# Side-chain swaps in a minibinder against a Streptomyces amidase

The target is an N-acetylmuramoyl-L-alanine amidase from Streptomyces, a type of enzyme that cleaves bacterial cell-wall peptidoglycan.

Target sequence: MEQPDSPQPPTHWIPASGANFTVSDRPDAYPVEFVVIHVTEETFGDAMRIFQNPKAKVSAHYMVASADGYIGQFVREKDIAWHAGNWDYNTRSIGVEHEGWIDRPAYFTDALYRASAKLVAAVCDRYGIPRTRDRIIGHVEVPGSTHTDPGPHWDWDRYMRLVTGG

The site consists mostly of loops. It offers aromatic surfaces (Phe51, Trp82, Trp87), acidic groups (Glu41, Glu42, Glu97) and a basic stretch from Lys55 to Lys57.

Starting binder, 65 residues: RYSFKDKLQNLVGVAELKGVDVKKVLETGDIDEKAFKIFKELFEDFFAETKSLEFIMEEAKKLLQ

Predicted starting complex, target first:
């Protein structure tokens, strides 16, 4: 018996500046093999404005709001978002931001975990990415990254159970 | 939060995607007209926010090591 398709949660198109990502034709041009989990260290609105500022030179594909799990999409999945701190990983991944601060665990709400997990499960299904920790990684785990997110308060056990249908 | 180094790494990656061998340029100092135009376009806003081309090139060199 095949597993049912993972339902994708609603996403809302909020285009990043074209100066902040690279147009591509993934997965044909580059395989999509990872999902990178980020924490914004900003409010949703402030991070959104960063992605829309053509001088910022950074972006992510998605951002999940803390309060209600609202999901903005800023970059089409076929395009390369500039998020990983490692160009090779930019080309091979989907970047998902989470509104919050690594030292403020109250921002990692049930709504945020559930919305993110449904999104990431759907992404994994689209590209044939195994739903495993070696493919769904924190920004800190990207080689050469100077970032520590998602930090010690991100509940990886809980999150991975949600991603895998648990 | 995204840093100056994150921005610089992204622009170096784009330059290489556009066919510039950034490591070779940094090692030799030789830059042809095509590579120069690409660098100018990509780093224009960096010059407005940073102090010098030399500073940008030194930071890029550190990132590529």

The binder meets this site through its opening loop, its first helix and Asp45 of its third helix. All structures and outcomes here are computed rather than measured. Each mutant is made by swapping binder residues in the best design so far.

## 1. K7Y

Here is what K7Y is predicted to do: it lowers affinity. Binder Lys7, in helix 1, rests against target Ala56 and Lys57. The mutant cannot be placed reliably, so its contacts are unknown, but a rigid ring may suit this loop less well than a flexible chain.

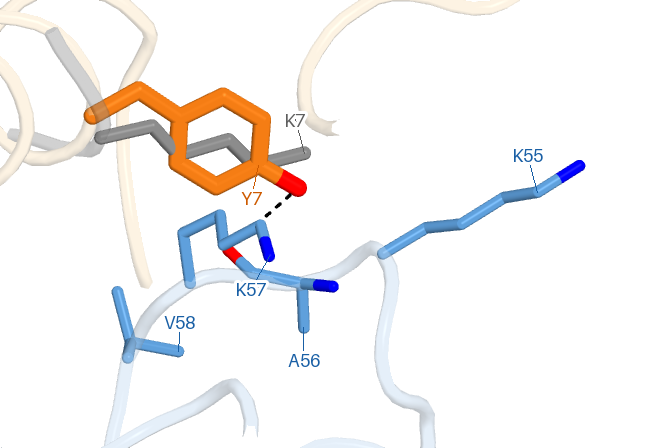
K7Y beside target Lys55 to Val58, with the old side chain gray, the new one orange and target residues blue. In every panel, a dashed line is a polar contact in that particular model; some don't hold up in repeat predictions, and the text doesn't count them.

## 2. D6N+K7F

The D6N+K7F mutant is predicted to bind more weakly than the starting design. In helix 1, binder Asp6 loses the carboxylate that hydrogen-bonds to target His147, and position 7 again receives a ring. With no dependable model of the complex, the loss cannot be divided between the swaps.

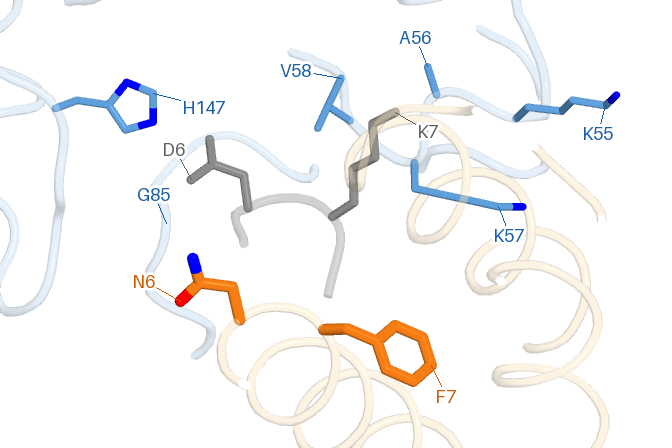
D6N+K7F overlaid on the earlier pose, with target Ala56, Lys57 and His147.

## 3. R1Q

R1Q, compared with the starting design, is predicted to roughly preserve affinity. Binder Arg1, in the opening loop, lies against target Glu41 and forms a salt bridge with Glu42. Glutamine's placement is uncertain, but the result suggests that this charge pairing is dispensable. Arg1 stays.

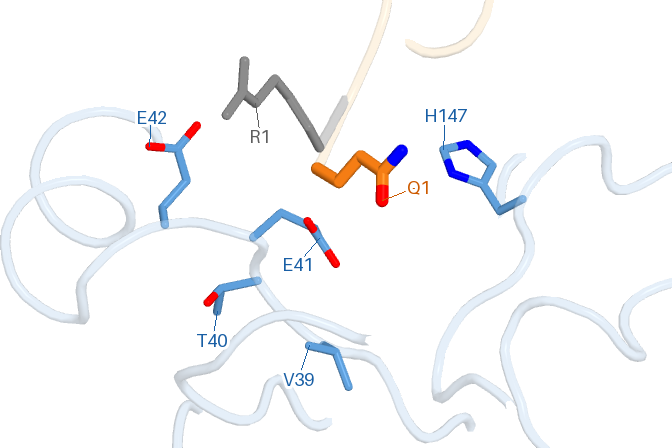
R1Q with target Thr40, Glu41 and Glu42.

## 4. L11D

The swap is L11D, and the predicted hold on the target is looser. Binder Leu11, in helix 1, sits against target Lys57 and Trp82. No reliable pose emerges for aspartate, which probably pays to shed its water beside the tryptophan ring.

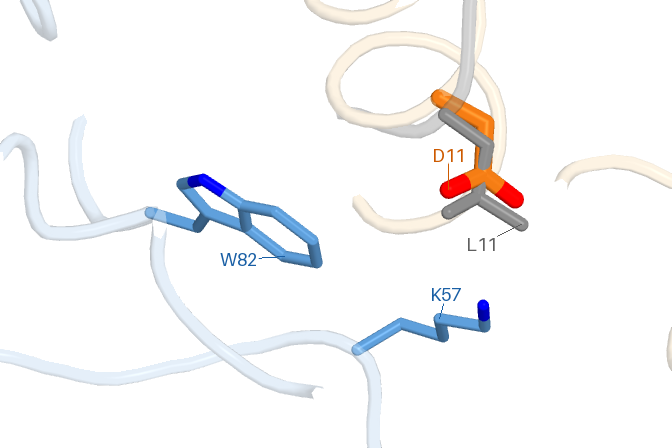
L11D with target Lys57 and Trp82.

## 5. D6N

On its own, D6N lowers predicted affinity. Binder Asp6 both touches and hydrogen-bonds to target His147. Asparagine is similar in size but neutral, so the charge may matter, although the mutant's pose is too uncertain to confirm this.

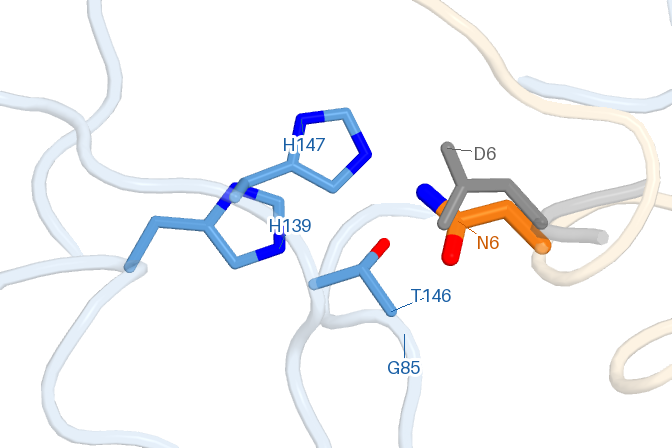
D6N with target Thr146 and His147.

## 6. Y2F+Q9K+D45E

For Y2F+Q9K+D45E, modelled binding is weaker than that of the starting design. Binder Tyr2 nestles among target Phe51, Val58 and His83 and hydrogen-bonds to Glu97, which a phenylalanine side chain cannot do. Binder Gln9 lies on target Gly85 and Asn86, and binder Asp45 on target Lys55. The new contacts are unresolved, and any of the swaps could be responsible.

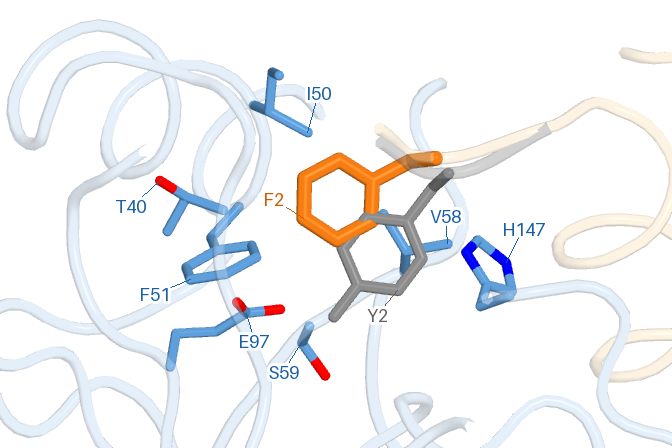
Y2F with target Phe51, Val58 and Glu97.

## 7. Q9Y+V14K+E49R

Q9Y+V14K+E49R is predicted to reduce affinity. Binder Val14, in helix 1, touches target Trp82 and Trp87, while binder Glu49, in helix 3, has no lasting contact. A charge beside the tryptophans could be costly, as could a ring at position 9, but the uncertain model cannot separate these effects.

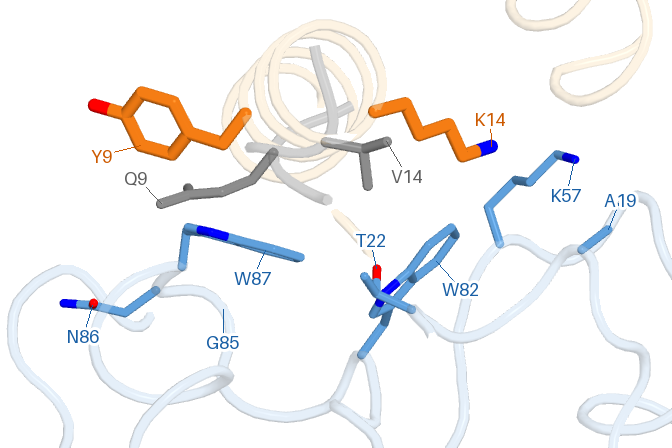
V14K and Q9Y overlaid on the earlier pose, with target Trp82, Asn86 and Trp87.

## 8. V12L

With V12L, the computed hold on the target is tighter. Neither valine nor leucine at this helix 1 position touches the target steadily, so contacts do not explain the gain. Leucine favors helices more than valine does and may stabilize this one. The mutant becomes the best design so far.

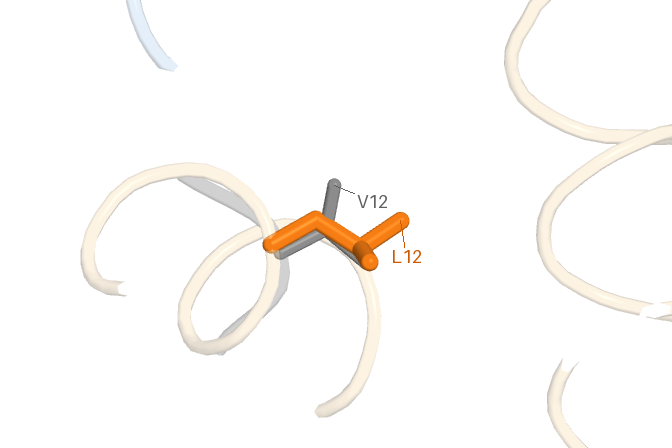
V12L, with no target residue close enough to draw.

## 9. K37E

K37E leaves predicted affinity about unchanged. This helix 3 position makes no persistent target contact before or after, which may be why reversing its charge matters little. The swap is not kept.

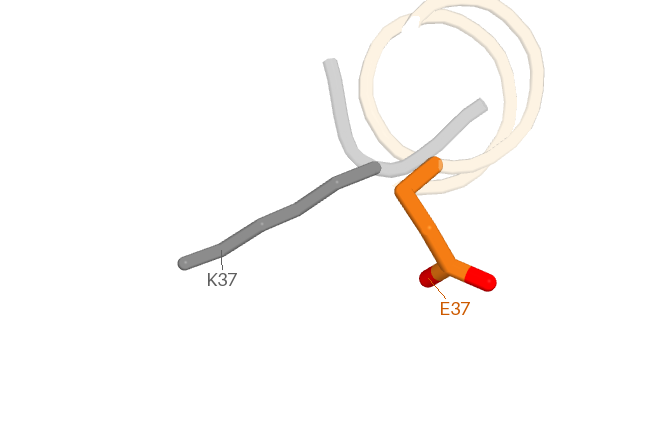
K37E, with no target residue within drawing range.

## 10. R1M+L11K+G13E

The R1M+L11K+G13E mutant is predicted to bind far more weakly than the best design so far. In that design, binder Arg1 only grazes target Thr40, Glu41 and His147, binder Leu11 leans on target Lys57, and binder Gly13 brushes target Trp87. The new lysine may repel Lys57 and the glutamate may crowd Trp87, but there is no trustworthy pose to check either idea.

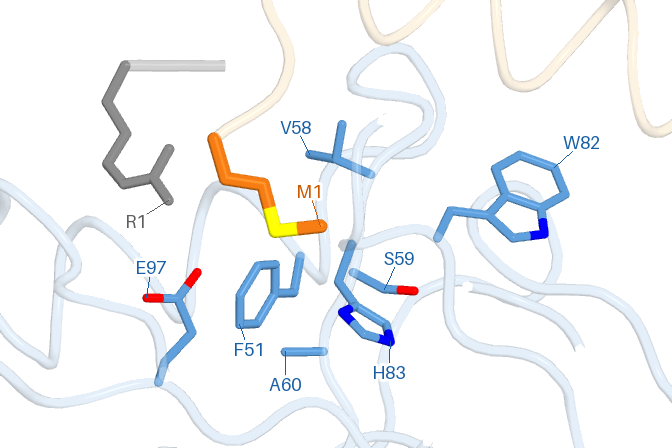
R1M overlaid on the earlier pose, with target Phe51, Val58 and His83.

## 11. K7S+D45L

K7S+D45L is expected to reduce affinity. Both positions face the target's basic stretch, with binder Lys7 on Ala56 and Lys57 and binder Asp45 on Lys55. Serine may be too short to reach, and leucine offers no complementary charge, though neither is placed with confidence.

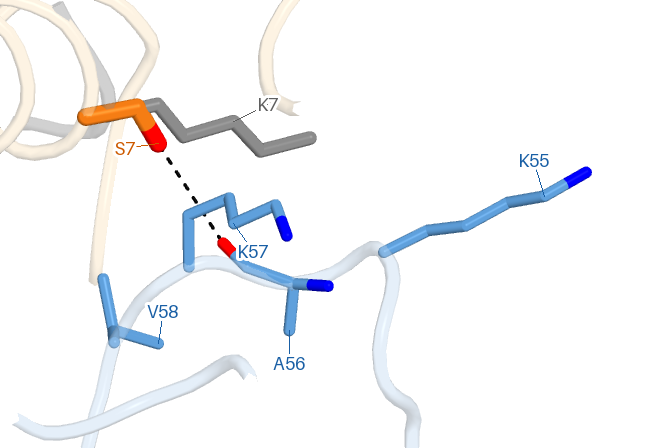
K7S with target Lys55 to Val58.

## 12. R1H+D6R+D45Y

The swaps are R1H+D6R+D45Y, and the predicted hold is much looser. Besides replacing the lightly engaged Arg1, they remove the binder's acids facing target His147 and Lys55. The new arrangement is unclear. D6N makes the charge reversal at position 6 a plausible contributor, but its share is unknown.

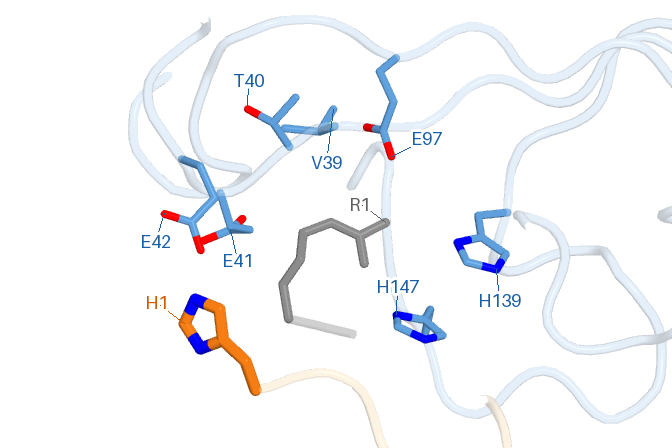
R1H overlaid on the earlier pose, with target Thr40, Glu41 and Glu42.

## 13. Q9I

Here is what Q9I is predicted to do: it raises affinity. In the best design so far, binder Gln9 touches target Gly85 and hydrogen-bonds to its backbone. Isoleucine gives up that bond but lies against both Gly85 and Asn86, suggesting that snug nonpolar packing is worth more here. Ile9 is carried forward.

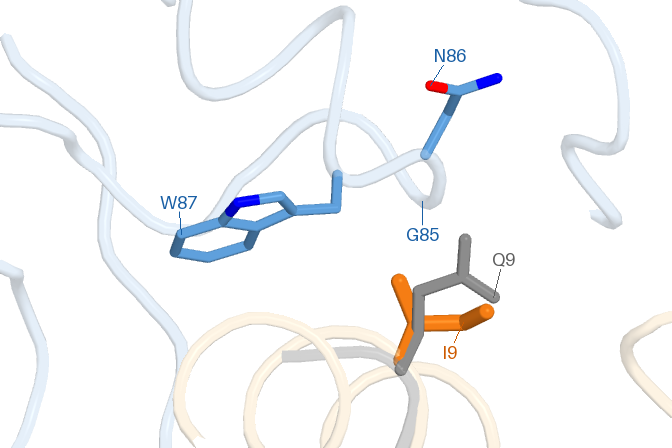
Q9I with target Gly85, Asn86 and Trp87.

## 14. K5R+F46L

For K5R+F46L, modelled binding is stronger than that of the best design so far. Neither original residue contacts the target steadily. In helix 1, Arg5 now hydrogen-bonds to the backbone of target Gly144 and rests on Thr146, a role suited to its long reach and guanidinium group. In helix 3, Leu46 just brushes target Lys57, while neighboring binder Asp45 gains packing and a salt bridge with that lysine. Either swap could supply the gain, and both are kept.

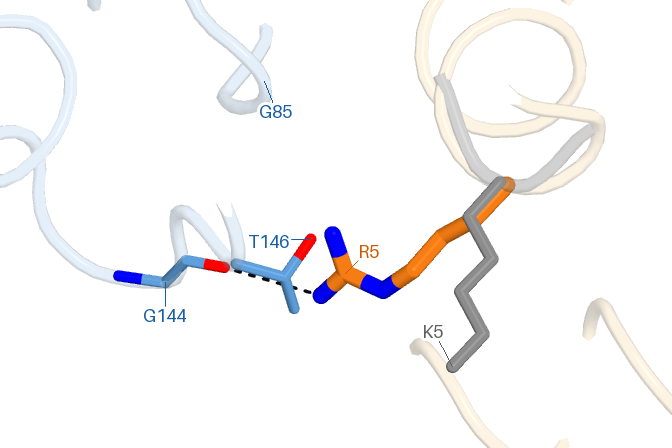
K5R with target Gly85, Gly144 and Thr146.

## 15. D45Y

D45Y sharply lowers predicted affinity. Tyrosine still lies against target Lys55 and Lys57, but the salt bridge to Lys57 disappears. Binder Val14 also loses its packing against target Trp87, so the bulky ring may disturb how the binder sits.

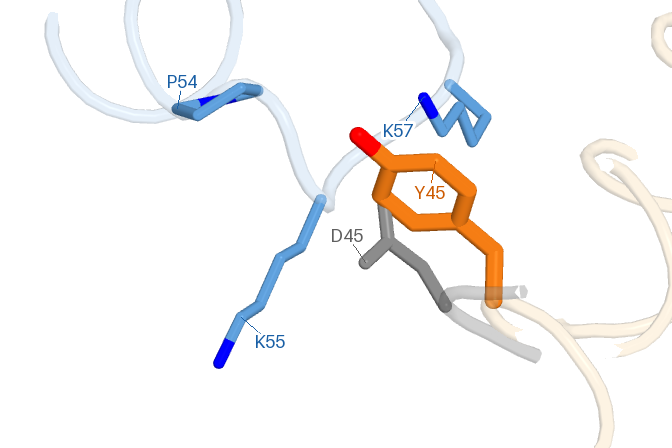
D45Y with target Pro54, Lys55 and Lys57.

## 16. K7R+F47I+I56V

K7R+F47I+I56V, compared with the best design so far, is predicted to enhance affinity. Arg7 retains lysine's packing against target Ala56 and Lys57 and adds hydrogen bonds to the backbone of Lys55 and Ala56. Binder Arg1 also gains a backbone-to-backbone hydrogen bond with target Thr40. Binder positions 47 (helix 3) and 56 (helix 4) have no steady target contact before or after. Arg7 offers the most direct explanation, but it is not tested alone. All three swaps are kept.

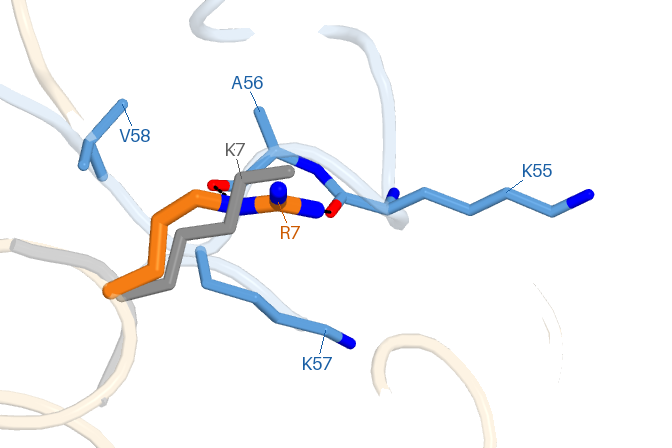
K7R with target Lys55, Ala56 and Lys57.

## 17. Y2A+R5E+G13R

With Y2A+R5E+G13R, the computed hold is far looser. Alanine removes the binder's ring from beside target Phe51, Val58 and His83, along with its bond to Glu97. Glutamate cannot donate arginine's hydrogen bond to target Gly144, and binder Arg13 adds bulk near target Trp87. Each could hurt, but the mutant's contacts cannot be assigned reliably.

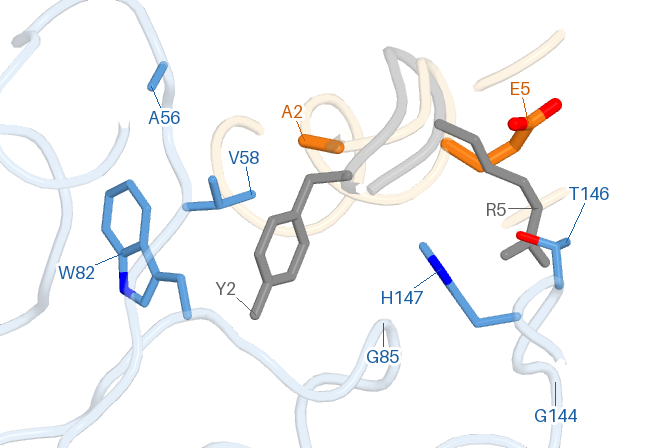
Y2A and R5E with target Val58, Gly144 and Thr146.

## 18. D45N

The D45N mutant is predicted to bind more weakly than the best design so far. Asparagine loses the salt bridge and only skims target Lys55 and Lys57, and binder Leu11 loses its packing against target Trp82. Since the size hardly changes, the result points to charge, in agreement with D45Y. Asp45 stays.

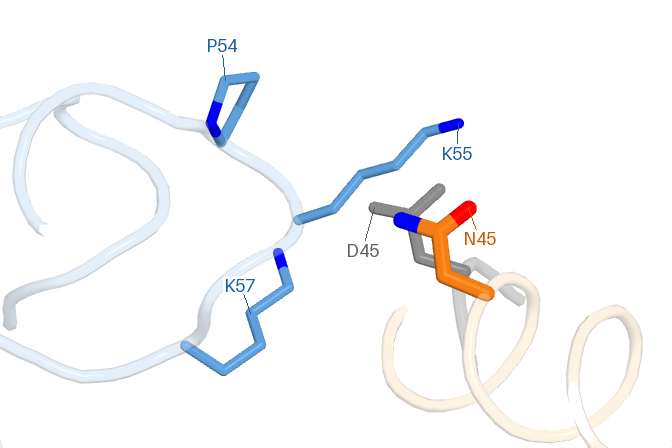
D45N with target Pro54, Lys55 and Lys57.

## What this target wants from a binder

The best design overall is mutant 16, which carries K5R+K7R+Q9I+V12L+F46L+F47I+I56V. Its interface is modelled with confidence, and its predicted binding is far better than that of the starting design.

Final sequence: RYSFRDRLINLLGVAELKGVDVKKVLETGDIDEKAFKIFKELFEDLIAETKSLEFVMEEAKKLLQ

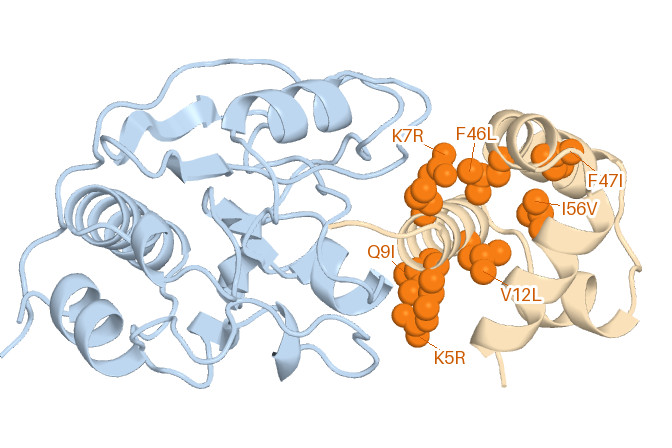
The final complex, with the target pale blue, the binder pale orange and side chains that differ from the start as orange spheres.

The predictions favor an interface carried by the binder's opening loop and first helix. Tyr2 supplies a ring for target Phe51, Val58 and His83 and a hydroxyl for Glu97. Binder Asp6 pairs with target His147, and binder Asn10, never varied, hydrogen-bonds to target Asn90 and the Lys57 backbone. Arginines at binder positions 5 and 7 reach the backbone of target loops, although each arrives alongside other swaps.

Farther along the helix, the models favor aliphatic side chains: binder Ile9 against target Gly85 and Asn86, binder Leu11, Val14 and Leu17 across the surface of target Trp82 and Trp87, and leucine at the noncontacting position 12. From helix 3, Asp45 supplies a negative charge for target Lys57.

The predictions argue against neutralizing binder Asp6 or Asp45, placing an aromatic ring at position 7 or 45, or putting an acid at position 11. With less certainty, because the evidence comes from combined swaps, they also disfavor trimming Tyr2 or adding charges at positions 13 and 14, beside the target's tryptophans.